# Side-chain swaps in a nanobody directed at bacterial arsenate reductase

The site on bacterial arsenate reductase posed a problem of charge. Its helices and loops were rich in aspartate and glutamate, interspersed with leucines, polar residues and a few arginines. A binder had to meet this surface while compensating for the water it displaced from charged groups.

Target sequence: MSVVLYHNPDCSKSRALKSALEDRGQSFSVISYLQTPLSRSEILAVIGLLTEPPGAMVRKDRRFSELELDPSQYGEKASAENVADLLVDHPELMQRPILRGGHRAAIGRPLEQALDLL

Starting nanobody: QVQLVESGGGLAQAGGSLRLSCAASGRTSSLGLMAWFRQPPGKEREFVAAGSKDGGKTYYADSVKGRFTISRDNAKNTVYLQMNSLKPEDTAVYYCAAAHGSKSRKEELFRYWGQGTQVTVSS

Computed backbone of the complex, before any changes:
């Protein structure tokens, strides 16, 4: 089973998950999604494997506010299609880290949520 | 994943009117804002007007308030700019732009741009 880490090296939670995988001797590949952006179909695939709703893939941080995005459109009722369309154009808003293995994926917040996939 | 196509530009006399259209195609459902910018000859591109998808909120540059009206047909994914009382200073290439946000005058927040349509206002 191939394990993929969607990684931002500038994010402490993303670094922590990467280190935990290395410390456990887990074989995995790394996608630095800000340098090698995901396609729309890849984003939709990840959304479909998460237990959280699609809006959980969108960070509601200072950058979200700077873009003047509407929080209600990226909340509990957000569509996977609209989330994917946003994240194709604004990968900096993608929630991280994300661990994918087999037919499952998890956001590593908290870290244990992602490690439980293994 | 979005294309914007402007139309309706051309030659007008001072005091006259023109109506610009911008049709958006592709994956437009996440776009919250459409806007018009213009680039006068030899000058930087500047904001003209914007209309939000969700409430018909409109924003205008001071130089066009009361003369220009932005409107939007969401069913057709088209935005219009009605330009009345035209002045020679309105001469510019007019660009349609779109953003995921619902509010902005900042050029850098607009992700998609049309190729532009020329408006020339003779004195």
């Amino acid at each position: 089973m191939s394990v993929v880490l969607y990684h931002n090296p500038d994010c402490s939670k993303s670094r922590a998950l990467k280190s935990a995988l290395e410390d456990r001797g887990q074989s995995f590949s790394v996608i630095s999604y800000l340098q090698t952006p995901l396609s729309r179909s890849e984003i939709l695939a990840v959304i479909g494997l998460l237990t959280e709703p699609p809006g959980a893939m969108v960070r509601k941080d200072r950058r979200f506010s700077e873009l003047e995005l509407d929080p209600s459109q990226y909340g509990e009722k957000a569509s996977a299609e609209n989330v994917a369309d946003l994240l194709v154009d604004h990968p900096e808003l993608m929630q991280r880290p994300i661990l994918r293995g087999g037919h499952r994926a998890a956001i590593g917040r908290p870290l244990e949520q992602a490690l439980d996939l293994l | 994943q979005v294309q914007l196509v402007e139309s309706g530009g051309g030659l007008a006399q001072a005091g006259g009117s023109l109506r610009l259209s911008c049709a958006a195609s592709g994956r437009t459902s996440s776009l919250g804002l459409m806007a018009w910018f213009r680039q006068p000859p030899g000058k930087e591109r500047e904001f003209v007007a914007a209309g939000s998808k969700d409430g018909g909120k409109t924003y205008y540059a001071d130089s066009v308030k009361g003369r220009f009206t932005i409107s939007r047909d969401n069913a057709k994914n088209t935005v219009y700019l009605q330009m009345n009382s035209l002045k020679p200073e309105d001469t510019a290439v007019y660009y349609c732009a779109a953003a995921h946000g619902s509010k902005s005058r900042k050029e850098e927040l607009f992700r998609y741009w049309g190729q532009g349509t020329q408006v020339t206002v003779s004195s």

All structures and binding changes reported here were predicted by computation, and none was measured. Residues are numbered sequentially along each chain, without an antibody numbering scheme.

In the starting design, which served as the first lead, the binder's CDR1 lay against target R40, N82 and D85, and its CDR3 against L67, E68, L86 and D89. Each mutant was built from the current lead and compared with it.

## R27K

The R27K mutant was predicted to form a looser complex than the current lead. Binder R27, in CDR1, had packed against target D85 and the like-charged R40. Lysine kept the charge but yielded no reliable pose, suggesting that arginine's reach or flat guanidinium group mattered.

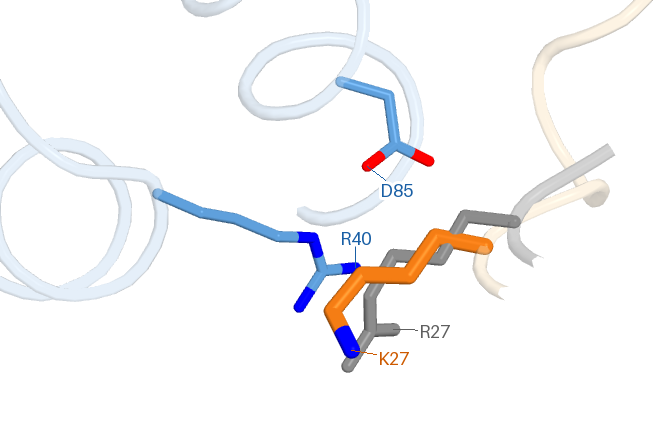
R27K is shown near target R40 and D85, with the old side chain gray, the new one orange and target residues blue. In every panel, a dashed line is a polar contact in that particular model; a bond that most other predictions lack is treated as absent in the text.

## S30A

The S30A mutant bound about as tightly as the current lead in the model. Serine and alanine at this CDR1 position both rested against target N82, so the hydroxyl appeared dispensable. The swap was not kept.

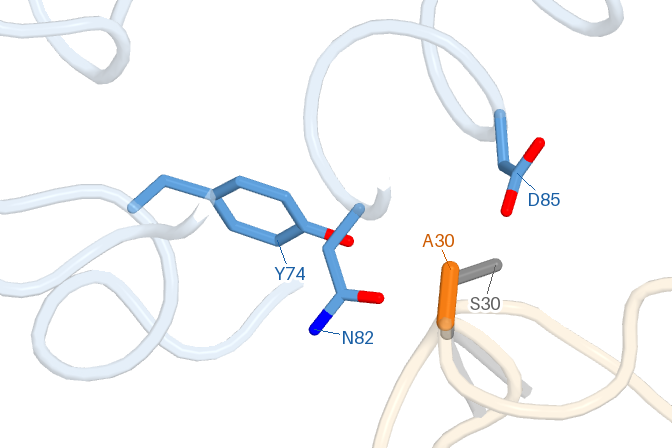
S30A is shown with target Y74, N82 and D85.

## S29T

With S29T, the binder's predicted hold on the target was essentially unchanged. Threonine preserved the hydrogen bond from this CDR1 position to target N82, and its extra methyl group brought no evident benefit. Serine was retained.

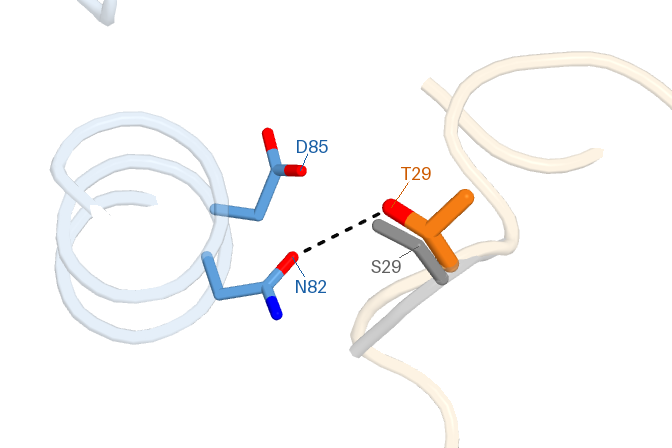
S29T is shown with target N82 and D85.

## S104D

According to the model, S104D probably impaired recognition of the target. Binder S104, in CDR3, had only grazed target E68, and the mutant could not be placed with confidence. Repulsion between the new carboxylate and E68 was a plausible cause.

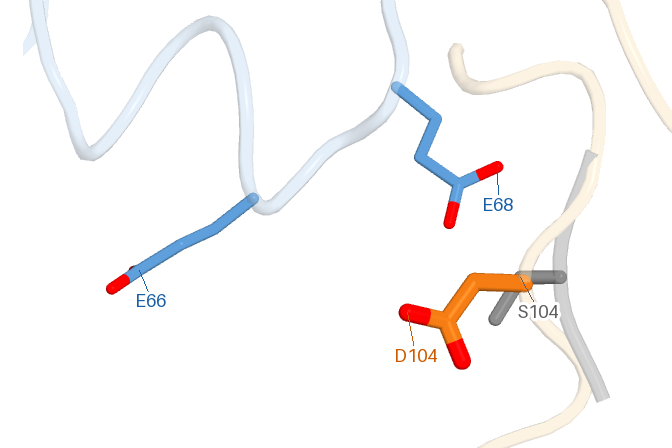
S104D is shown with target E66 and E68.

## G101A

The G101A complex was predicted to be tighter than that of the current lead. Glycine in CDR3 had made only glancing contact with target L67, E68 and L69, whereas alanine packed against E68. Binder K106 also gained a salt bridge to E68, and either contact may have helped. This mutant became the current lead.

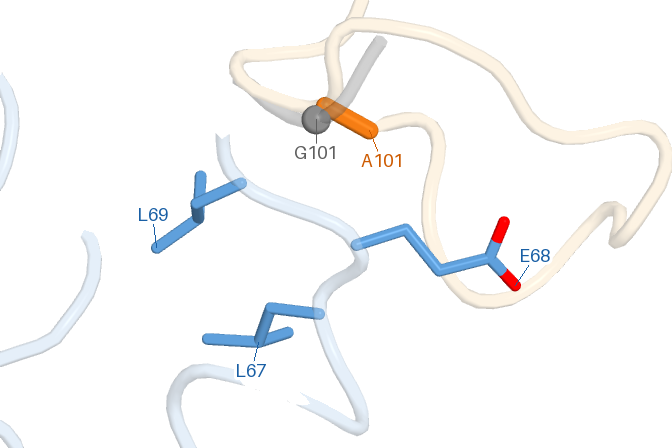
G101A is shown with target L67, E68 and L69.

## L109Y

The L109Y mutant was computed to bind far less tightly than the current lead. Binder L109, in CDR3, had packed against target L67 and E68. No dependable pose emerged with tyrosine, whose long, rigid side chain may have been too large for this position.

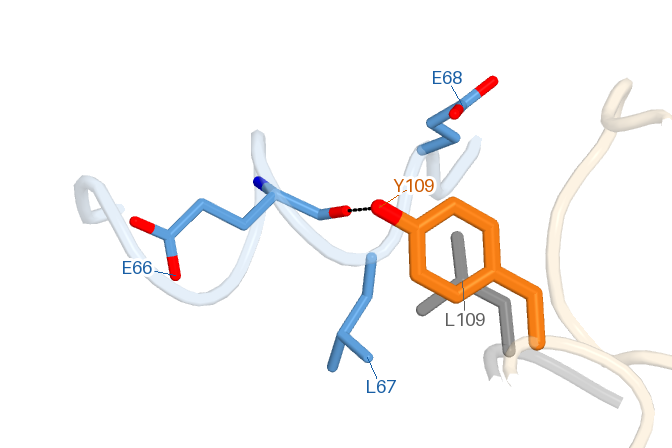
L109Y is shown with target E66, L67 and E68.

## S102K, L109H and Y112R

With S102K, L109H and Y112R combined in CDR3, the predicted hold on the target was stronger. Binder K102 kept serine's main-chain hydrogen bond to target E68 and added packing against D70. H109 still packed on L67, and exchanged leucine's contact with E68 for a hydrogen bond to the E66 backbone. R112 formed a salt bridge to D89, where tyrosine had packed and hydrogen-bonded.

Elsewhere, binder R27 gained a salt bridge to target D85, binder E108 gained one to R63, and binder R111 packed against H90. The binder lost its K106 salt bridge to E68, its R111 salt bridge to D89 and its Q1 hydrogen bond to the D85 backbone. Added positive charge plausibly suited the acidic surface, but no single swap could be credited. All three were carried forward in the new lead.

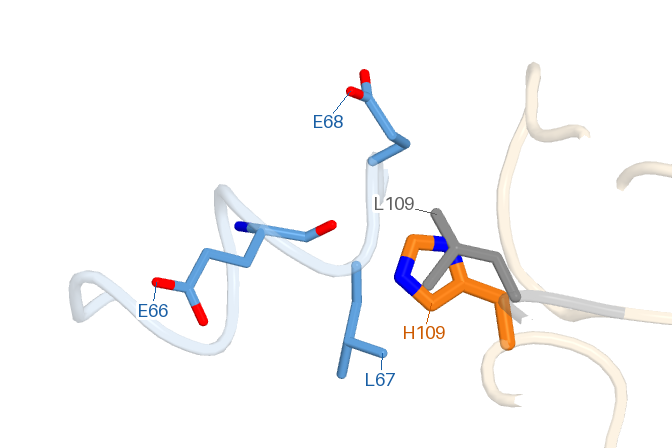
L109H, one of the three swaps, is shown with target E66, L67 and E68.

## A101G

The model indicated that A101G probably enhanced recognition. Restoring glycine gave up the packing on target E68, leaving only marginal contact with L67, E68 and L69. Binder H109 lost its hydrogen bond to E66, while binder S29 gained a backbone hydrogen bond to target Q73.

These contacts did not clearly explain the gain. Since the opposite swap had helped earlier, the preference at position 101 apparently depended on the rest of CDR3. This mutant became the current lead.

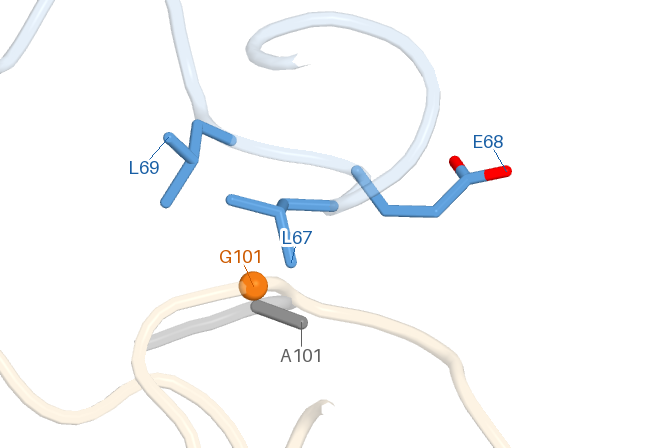
A101G is shown with target L67, E68 and L69.

## R111G

The R111G complex was predicted to be much weaker than that of the current lead. Binder R111, in CDR3, had packed against target D89 and H90 and hydrogen-bonded to the D89 backbone, whereas glycine scarcely reached D89. Binder R27 left target R40 for contacts with E81 and N82, and binder K102 gained a salt bridge to D70, but these did not compensate. The packing and hydrogen bonding of R111 seemed to outweigh any repulsion from nearby target R63.

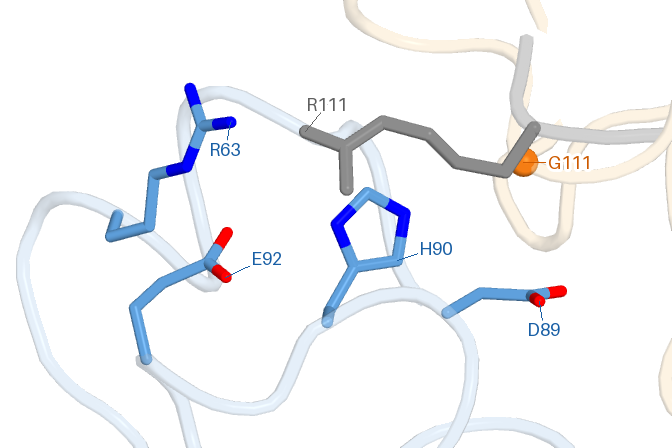
R111G is shown with target R63, D89, H90 and E92.

## S30I

The S30I mutant bound far less tightly than the current lead in the model. Isoleucine extended serine's packing from target N82 to D85, and binder R27 gained contact with E81. However, neighboring binder S29 lost its hydrogen bonds to Q73 and N82. Because alanine had been tolerated, the branched bulk probably displaced CDR1.

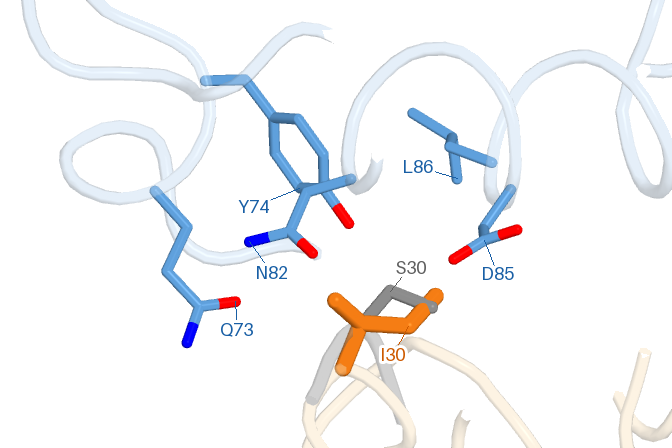
S30I is shown with target Q73, Y74, N82, D85 and L86.

## H100F

With H100F, the predicted hold on the target was much weaker. Binder H100, in CDR3, had packed against target D85, L86 and D89 and hydrogen-bonded to D89. Phenylalanine kept the packing and extended it to H90, but could not form that bond. The binder also lost its S29 bond to Q73 and its E108 salt bridge to R63, although K102 paired with D70. A nonpolar ring was probably a poor partner for the flanking carboxylates.

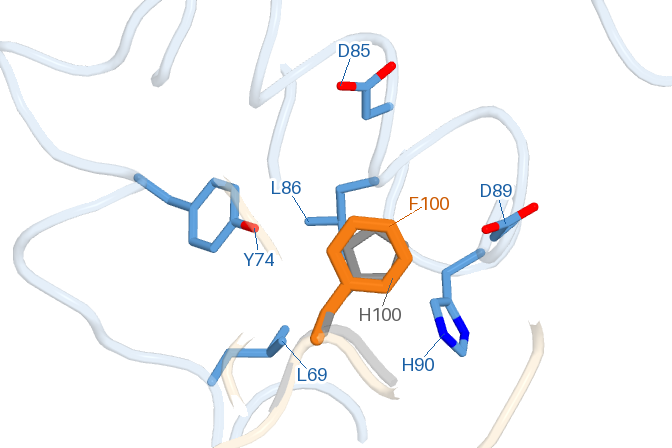
H100F is shown with target L69, Y74, D85, L86, D89 and H90.

## R27K, K102G and R111L

According to the model, combining R27K, K102G and R111L probably caused a severe loss of recognition. In the current lead, binder R27 formed a salt bridge to target D85, K102 bonded through its main chain to E68, and R111 engaged D89 and H90. The mutant had no trustworthy pose. Its loss of positive charge may have contributed, but the effects of the swaps could not be separated.

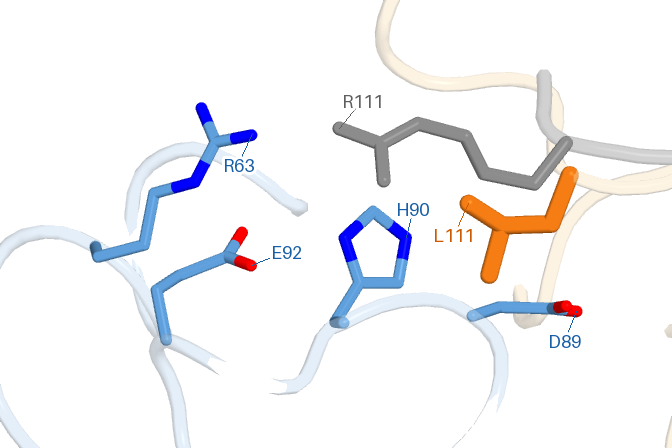
R111L is shown with target R63, D89, H90 and E92, with the mutant laid onto the earlier design's pose.

## R27Y

The R27Y complex was predicted to be looser than that of the current lead. Tyrosine packed against target E81, N82 and D85 and hydrogen-bonded to N82, but arginine's salt bridge to D85 and its contact with R40 were gone. Together with R27K, this suggested that the position benefited from both the charge and the shape of arginine.

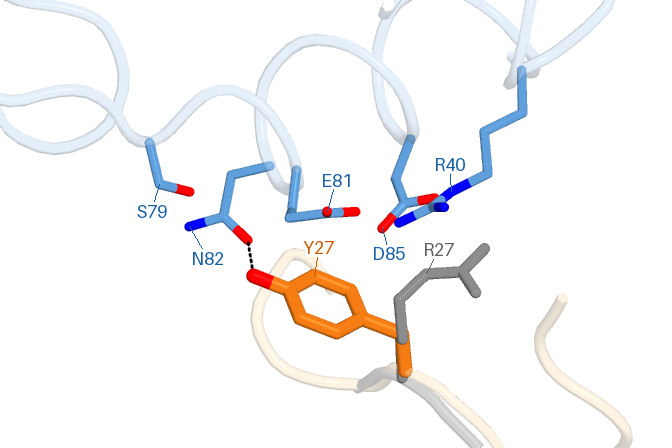
R27Y is shown with target R40, S79, E81, N82 and D85.

## R112I

The R112I mutant was computed to bind far less tightly than the current lead. Binder R112 had formed a salt bridge to target D89, which isoleucine only brushed. The position appeared to need a long side chain with a polar end, as both arginine and the original tyrosine provided.

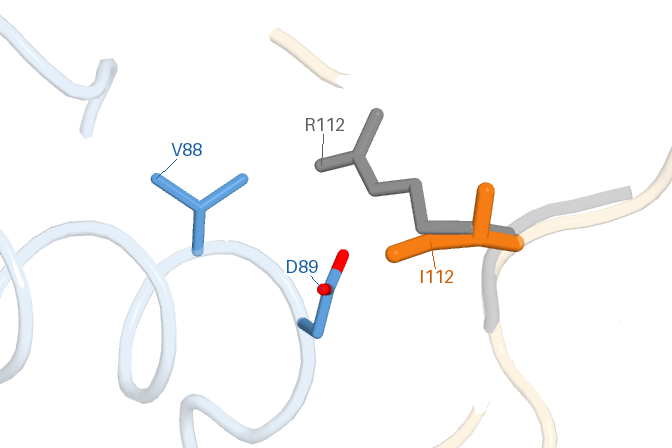
R112I is shown with target V88 and D89.

## S29G

With S29G, the predicted hold on the target was about the same. Glycine kept the backbone hydrogen bond to target Q73 but lost serine's bond to N82, for which a new backbone bond from binder S30 may have substituted. Binder K102 gained a salt bridge to target D70, and H100 lost its packing on D85. The swap was not kept.

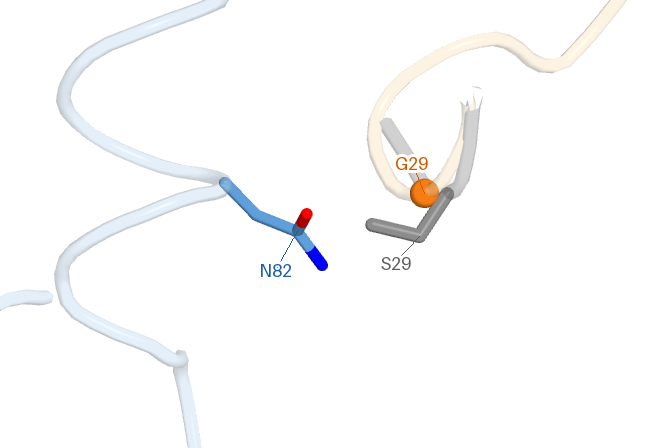
S29G is shown with target N82.

## The final design

The best design was the lead obtained after A101G, which differed from the start by S102K, L109H and Y112R. It was predicted to bind far more tightly than the starting nanobody, and its interface was modelled with confidence.

Final nanobody: QVQLVESGGGLAQAGGSLRLSCAASGRTSSLGLMAWFRQPPGKEREFVAAGSKDGGKTYYADSVKGRFTISRDNAKNTVYLQMNSLKPEDTAVYYCAAAHGKKSRKEEHFRRWGQGTQVTVSS

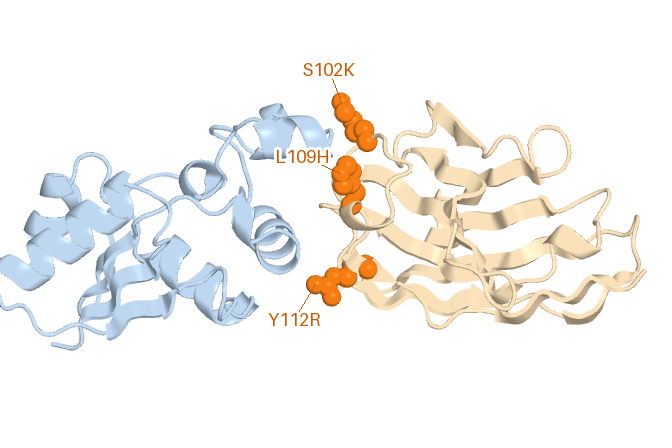
The final complex is shown with the target pale blue, the binder pale orange and the side chains that differ from the start as orange spheres.

## What the target wants from a binder

The predictions favored polar and basic side chains around target D85 and D89. Binder position 27 preferred arginine for D85, while histidine at 100 and arginines at 111 and 112 converged on D89. Binder K102, K103 and H109 lined the stretch around target L67 and E68, and E108 paired with R63, although their individual contributions were not isolated. Small residues suited positions 29 and 30, and the choice between glycine and alanine at 101 depended on context.

The predictions disfavored an acid at 104 beside target E68, tyrosine at 109, isoleucine at 30, and lysine or tyrosine at 27. They also disfavored removing the polar groups that faced D89, even when the replacement offered more packing.